# Binding the chemotaxis protein CheW with a nanobody, one substitution at a time

The target is the chemotaxis protein CheW from Paenibacillaceae.

Target sequence: MLLEQTQFIEFQIDQERYAFYIEDVQEIIKIQVLKQFPHAIPYVKGVINLRGQIVPVVSLRGLFHYREVEPTKDTRIIFVNHNNSIIGVIVDEVQRVASFSTIQPPPEKVGDMKGSTFVGIGVAEDGLVAIIRIGQIL

Starting nanobody, numbered sequentially along the chain as shown: QVQLVESGGGLVQAGGSLRLSCVVSGSIPSYYRMGWYRQAPGKQRELVAAILERGSALYVDSVKGRFTISKDNAKKTVYLQMNSLKPEDTADYFCNLGPNIQSEDGVWGQGTQVTVSS

Computed backbone of the complex, before any changes:
Amino acid sequence: MLLEQTQFIEFQIDQERYAFYIEDVQEIIKIQVLKQFPHAIPYVKGVINLRGQIVPVVSLRGLFHYREVEPTKDTRIIFVNHNNSIIGVIVDEVQRVASFSTIQPPPEKVGDMKGSTFVGIGVAEDGLVAIIRIGQIL
Amino acid sequence: QVQLVESGGGLVQAGGSLRLSCVVSGSIPSYYRMGWYRQAPGKQRELVAAILERGSALYVDSVKGRFTISKDNAKKTVYLQMNSLKPEDTADYFCNLGPNIQSEDGVWGQGTQVTVSS
């Protein structure tokens, strides 16, 4: 059995760098029109059919209290696992598969968010990346 | 049972190209993801490229723009086109098929050696 490097899917919201663990990611697609429900929580943007499952889609900008923006050609939905369920997460752009030499504990705040919202801070050669698991932000 | 057979490795000069193939045989579940990994001597195995069910491709920075992952569902084959090869690309290359990327439950091939000389 070979040891495997821990790797992540790195993405951006408002040019800030975030990552999910790669094992949590099920699929990535371009943004598309979603079916909405009346009285939805503001960051819940609708639902989509993924592999026969009805999957809720949330705006990470909304969840992180950024200003909402219009989708661009780079806008993506990342589908992540959460307790045997799948959630779609809208992000501004997906960057790369990343690894970090060091993962530091989160500081007390990351932007306007409490540090306890994040798993840790990945240290890359060119900056810092906030590491998320969807269960900690919902 | 699922089996994976890699081919296409070899010795190539820096700047050259190789195309790796991974042929999948046996009973393949409907929802699997495929990827190419590499392991250089003394290093951990790392994912190099992955292709998701809906066709999105993901790469590590060190190969982005040089390597292209693709699949042919009719032939049950996943490819890795490697262009502009560098000595640091020298490694054993493995394909993997599993329910998740970097899953212990996945199936691995035996590997194919790529050696890039300077």

Every structure and every binding outcome described here is a computational inference, not a laboratory observation.

## 1. L58→M

The first mutant carries a single substitution, L58→M, in CDR2. In the starting design, L58 rests against I28 on one of CheW's strands, a contact between two greasy side chains.

Against CheW, the L58→M variant is predicted to perform far worse than the starting design, which remains the working design. The model finds no reliable placement for the mutant, so there are no new contacts to read. Methionine is also hydrophobic but more flexible, and it may fill the space beside I28 less well. That alone hardly accounts for so large a drop.

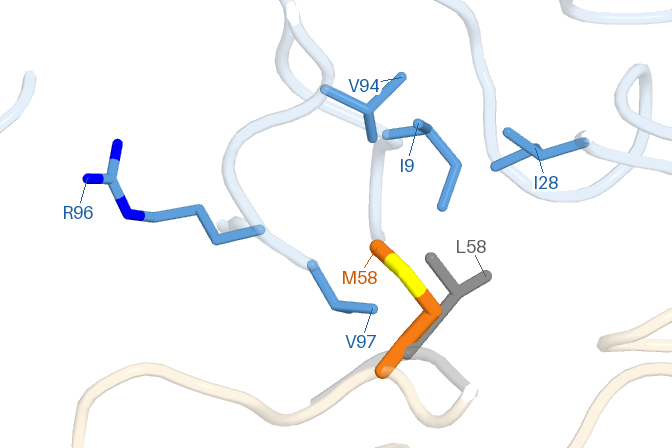
Close-up of L58→M with target residues I9, I28, V94, R96 and V97; the old side chain is gray, the new one orange and the target's residues blue. Dashes in these pictures mark polar contacts in a single prediction; the text follows the consensus of the predictions, so the two can differ.

## 2. Y59→W

Next along CDR2, the substitution is Y59→W. Y59 pairs with the target's V97 through a hydrogen bond between the two backbones.

My read on Y59→W is a probable loss in affinity, and the working design is kept. W59 still makes the backbone hydrogen bond to V97, but K64, in the binder's framework, no longer hydrogen-bonds to the backbone of the target's Q95. Tryptophan's extra bulk may disturb the neighboring framework, though this is only an inference.

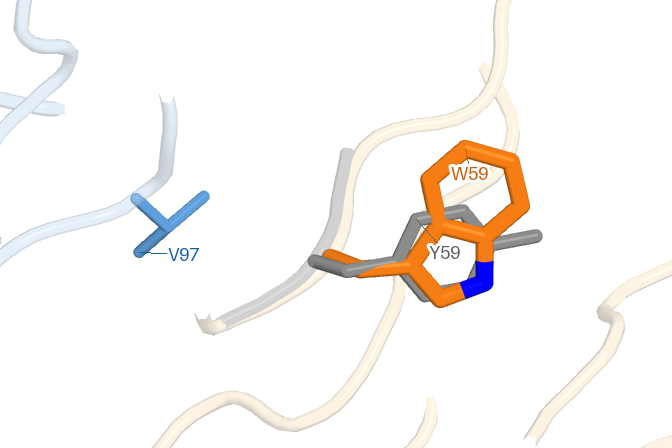
Close-up of Y59→W beside target residue V97.

## 3. E53→A

This mutant carries E53→A, also in CDR2. E53 forms a salt bridge with the target's R51, while sitting uncomfortably close to another acid, the target's E27.

Engagement of CheW by the E53→A variant is predicted to wane severely, so E53 stays. The modelled complex offers no dependable pose. Alanine has no charge to offer R51, and losing that attraction is a plausible reason, evidently outweighing any relief from the repulsion near E27.

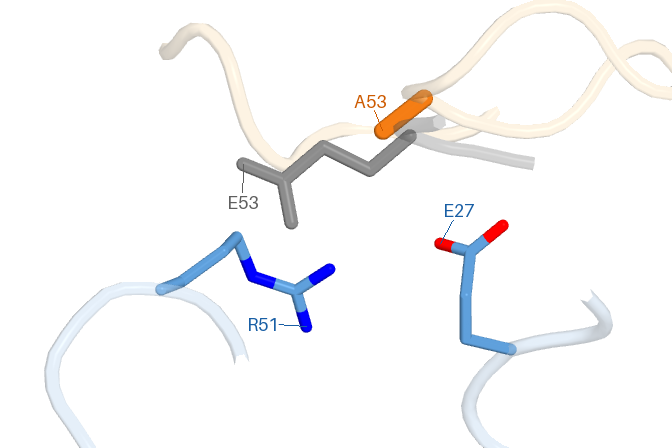
Close-up of E53→A with target residues E27 and R51.

## 4. Y31→W

The substitution Y31→W moves to CDR1. The side chain of Y31 hydrogen-bonds to the backbone of the target's R51 and also lies against that residue.

Were the binder to take on Y31→W, the expected result would be about the same binding, and the working design is unchanged. W31 covers more of the target, touching L50, R51 and I86, but the hydrogen bond to R51's backbone is gone. R54 on the binder also loses its contact with the target's I29. Wider aromatic contact may roughly offset what is given up.

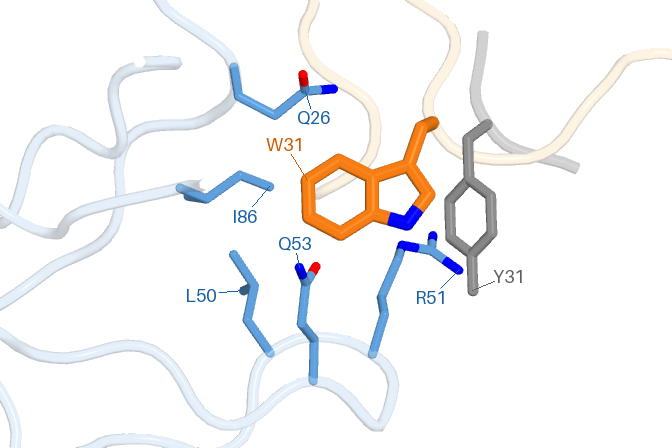
Close-up of Y31→W with target residues Q26, L50, R51, Q53 and I86.

## 5. Y59→N

Position 59 comes up again, this time as Y59→N. The tyrosine's recorded contact is the backbone pairing with the target's V97, which any residue could in principle make.

Re: Y59→N on this binder, the prediction is that it binds CheW far more loosely, and Y59 is retained. No trustworthy arrangement of the complex emerges. Asparagine is smaller and lacks an aromatic ring, so the tyrosine side chain may help hold this stretch in shape. The contacts themselves don't show how.

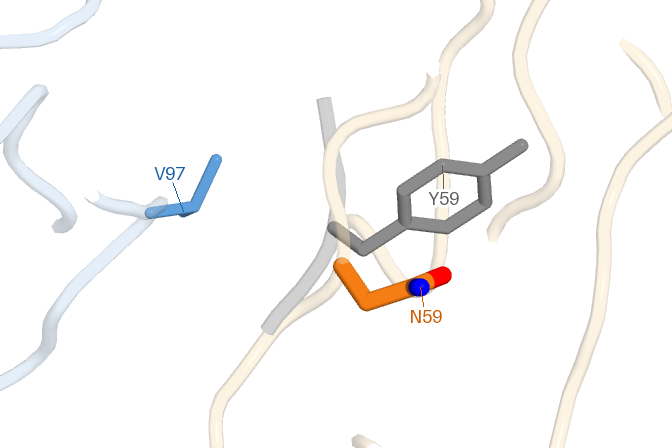
Close-up of Y59→N beside target residue V97.

## 6. S56→G

The next mutant has S56→G in CDR2. The side chain of S56 hydrogen-bonds to the backbone of the target's I28.

Against CheW, the S56→G variant is predicted to perform far worse than the working design, which carries on as before. The model can't place it with any assurance. Glycine has no side chain with which to touch the target strand, and it makes the loop more flexible; either could contribute.

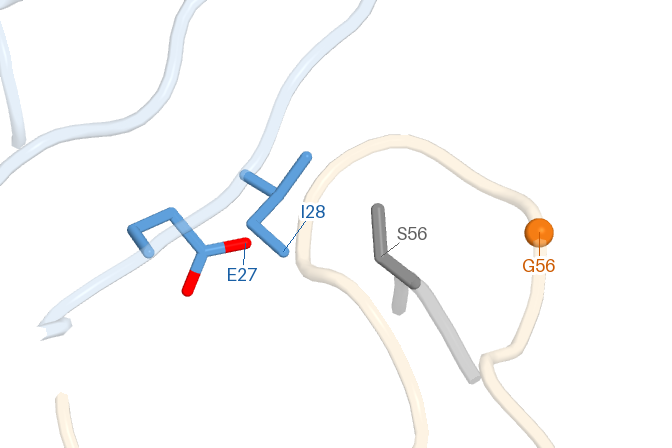
Close-up of S56→G with target residues E27 and I28.

## 7. R54→S

Here the substitution is R54→S, again in CDR2. R54 hydrogen-bonds to the target's E27 through its own backbone, and its side chain lies against E27 and I29.

My read on R54→S is a probable gain in affinity, and a large one, so S54 becomes part of the working design. S54 keeps the backbone hydrogen bond to E27 and adds two from its side chain, one to E27 and one to the backbone of I28. In exchange, N100 on the binder loses its hydrogen bond to the target's Q26. A short, polar side chain probably suits this close contact with the strand.

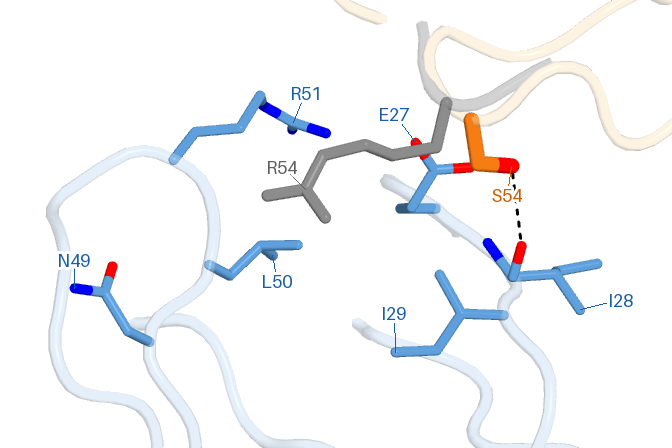
Close-up of R54→S with target residues E27, I28, I29, N49, L50 and R51.

## 8. Y31→D

With S54 in place, the next substitution is Y31→D in CDR1. Y31 still holds R51 on the target by a side-chain hydrogen bond to its backbone and by direct packing.

Engagement of CheW by the Y31→D variant is predicted to fall away sharply, and Y31 is kept. D31 makes only marginal contact with R51, although F94 on the binder now meets the target's L2. Aspartate's negative charge might have been expected to attract R51, but it seems not to replace the broad aromatic surface.

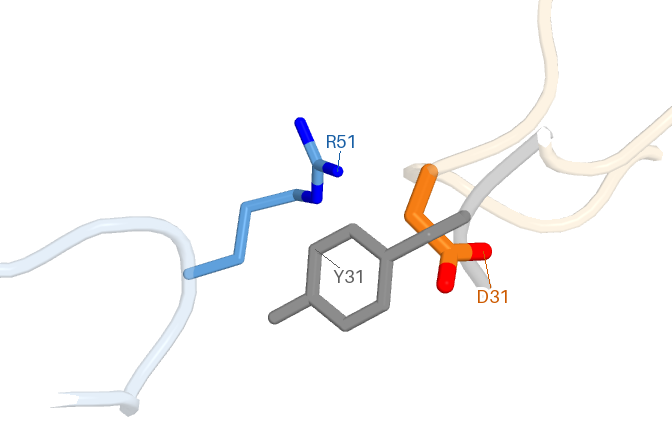
Close-up of Y31→D beside target residue R51.

## 9. E53→Y

E53→Y puts a large aromatic residue in CDR2. In the current working design, E53 lies near the target's E27 and R51 but makes little contact with either.

Were the binder to take on E53→Y, the expected result would be a severe loss of binding, so the glutamate remains. The model again yields no pose worth interpreting. Tyrosine is bulkier than glutamate and uncharged, and either difference could matter; with such slight contacts beforehand, the size of the drop isn't really explained.

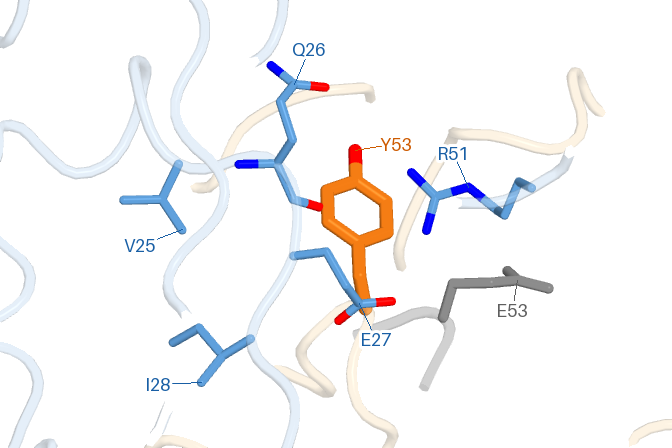
Close-up of E53→Y, laid onto the earlier design's pose, with target residues V25, Q26, E27, I28 and R51.

## 10. S54→E

The substitution S54→E tests the newly acquired serine, with its hydrogen bonds to the target's E27 and to the backbone of I28.

Re: S54→E on this binder, the prediction is looser binding to CheW, and S54 stays. The whole pose shifts. E54 leaves E27 and I28, forming a salt bridge with the target's R76 and touching K30. Elsewhere, Y31 loses its hydrogen bond to R51's backbone. A negative side chain is likely to be repelled by E27, and the new salt bridge apparently doesn't make up for the rearrangement.

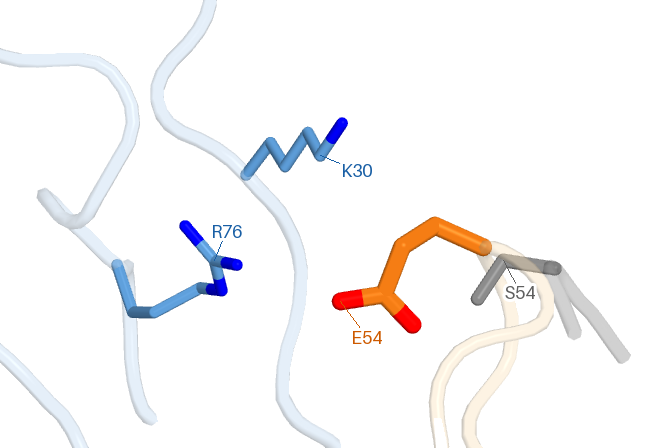
Close-up of S54→E, with the old binder laid onto the new pose, and target residues K30 and R76.

## 11. R33→F

This mutant carries R33→F in CDR1. R33 lies against the target's Q26.

Against CheW, the R33→F variant is predicted to perform worse than the working design, which keeps R33. F33 still packs against Q26, while the neighboring Y31 loses its hydrogen bond to the backbone of R51. Phenylalanine can't offer the polar groups or charge of arginine, which may suit Q26 less well, but the contacts give only a partial explanation.

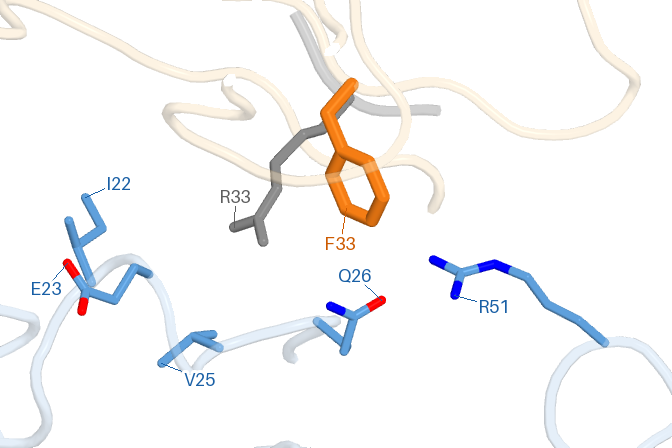
Close-up of R33→F with target residues I22, E23, V25, Q26 and R51.

## 12. I101→L

The substitution I101→L is in CDR3. I101 sits against I22, on a helix of the target.

My read on I101→L is a probable gain in affinity, so L101 joins S54 in the working design. L101 reaches I9 and V25 as well as I22, and S103 on the binder picks up a hydrogen bond to the target's E4. These come at the cost of Y31's hydrogen bond to R51's backbone and W108's contact with E4. Leucine's differently branched side chain probably fits this greasy patch better.

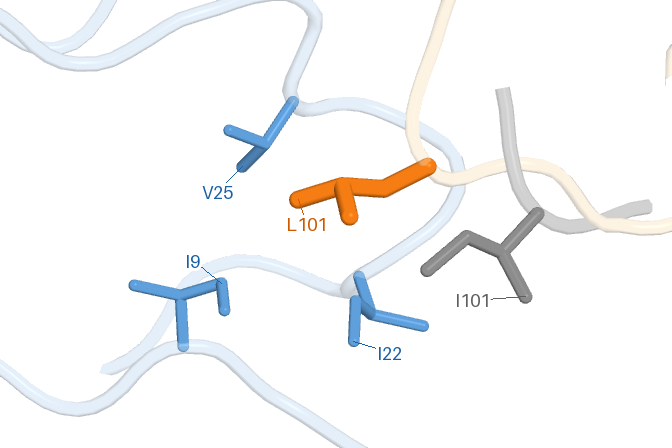
Close-up of I101→L with target residues I9, I22 and V25.

## 13. S56→I

Position 56 returns with S56→I. As before, the serine's side chain hydrogen-bonds to the backbone of the target's I28.

Engagement of CheW by the S56→I variant is predicted to strengthen, and I56 is carried forward with S54 and L101. I56 gives up the hydrogen bond but packs against I28 and I29. Nearby, S54 now touches I29, and E46 on the binder meets the target's Q5. Greasy contact with two isoleucines plausibly outweighs one lost hydrogen bond.

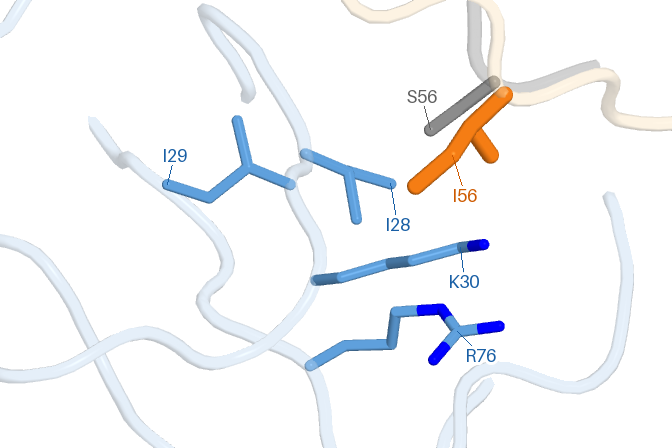
Close-up of S56→I with target residues I28, I29, K30 and R76.

## 14. Y32→H

The substitution Y32→H is in CDR1, at a residue with no steady contact with the target.

Were the binder to take on Y32→H, the expected result would be about the same binding, and Y32 is left in place. H32 makes no steady contact either, which fits a position that plays little direct part in the interface.

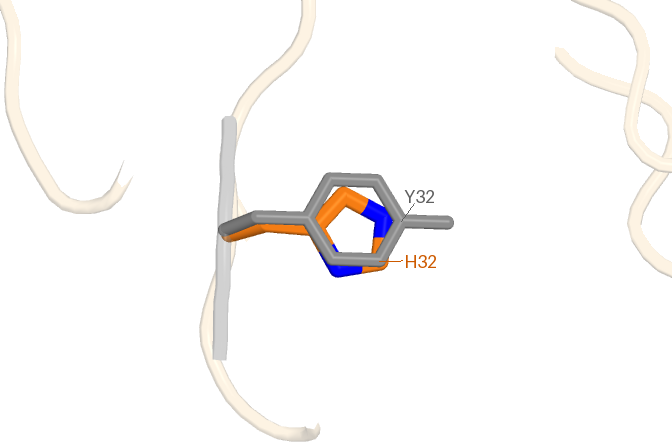
Close-up of Y32→H, with no target residue near enough to be drawn.

## 15. S54→R

S54→R puts arginine back at position 54, now alongside L101 and I56. S54 hydrogen-bonds through its side chain to the target's E27 and to the backbone of I28, and it touches I29.

Re: S54→R on this binder, the prediction is looser binding to CheW, so S54 is kept. R54 still packs against I29 but trades both serine hydrogen bonds for one to the backbone of N49. I56 also comes to touch K30 and R76. The long side chain probably can't use the near edge of the strand as the short serine does.

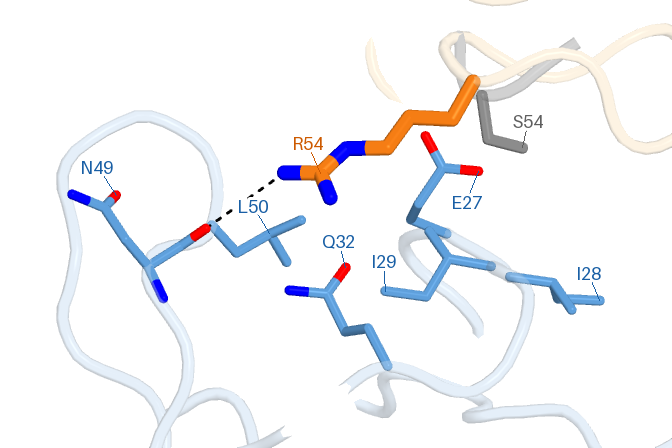
Close-up of S54→R with target residues E27, I28, I29, Q32, N49 and L50.

## The best design

The best design overall carries R54→S + I101→L + S56→I, and its predicted gain over the starting nanobody is large.

Best design: QVQLVESGGGLVQAGGSLRLSCVVSGSIPSYYRMGWYRQAPGKQRELVAAILESGIALYVDSVKGRFTISKDNAKKTVYLQMNSLKPEDTADYFCNLGPNLQSEDGVWGQGTQVTVSS

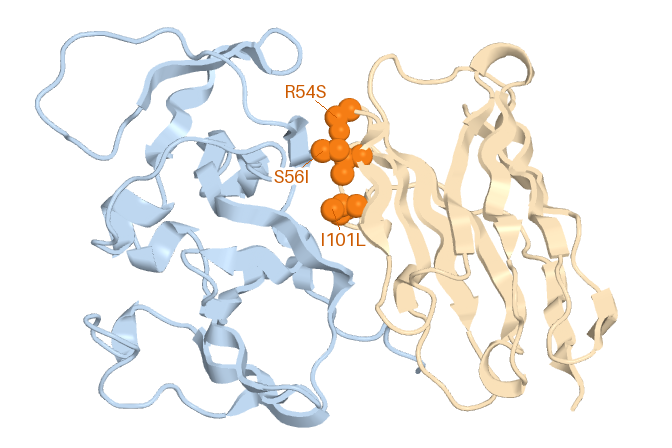
The whole complex, with the target in pale blue, the binder in pale orange and the side chains that differ from the start shown as orange spheres.

## What CheW wants from a binder

The predictions favor a CDR2 that lies snugly along the target's E27–I29 strand. Position 54 wants a small polar residue: serine is expected to beat arginine in two backgrounds, and glutamate is also disfavored. Position 56 favors a greasy side chain such as isoleucine, tolerates serine, and suffers badly as glycine. L58 is best left alone, since even methionine is predicted to be costly.

E53 and Y59 should also stay. Neither alanine nor tyrosine replaces E53, and neither tryptophan nor asparagine replaces Y59, though the contacts only partly explain why.

In CDR3, leucine at position 101 suits the greasy pocket of I9, I22 and V25. In CDR1, position 31 calls for a large aromatic against R51, with tyrosine and tryptophan about equal and aspartate poor. Arginine is preferred to phenylalanine at position 33, while position 32 appears indifferent to histidine.

The framework contributes too, with modelled salt bridges from R45 to the target's E4 and from D61 to its R96, and with L47 and V60 against V97. None of these was varied, so keeping them is a sensible precaution rather than a tested lesson.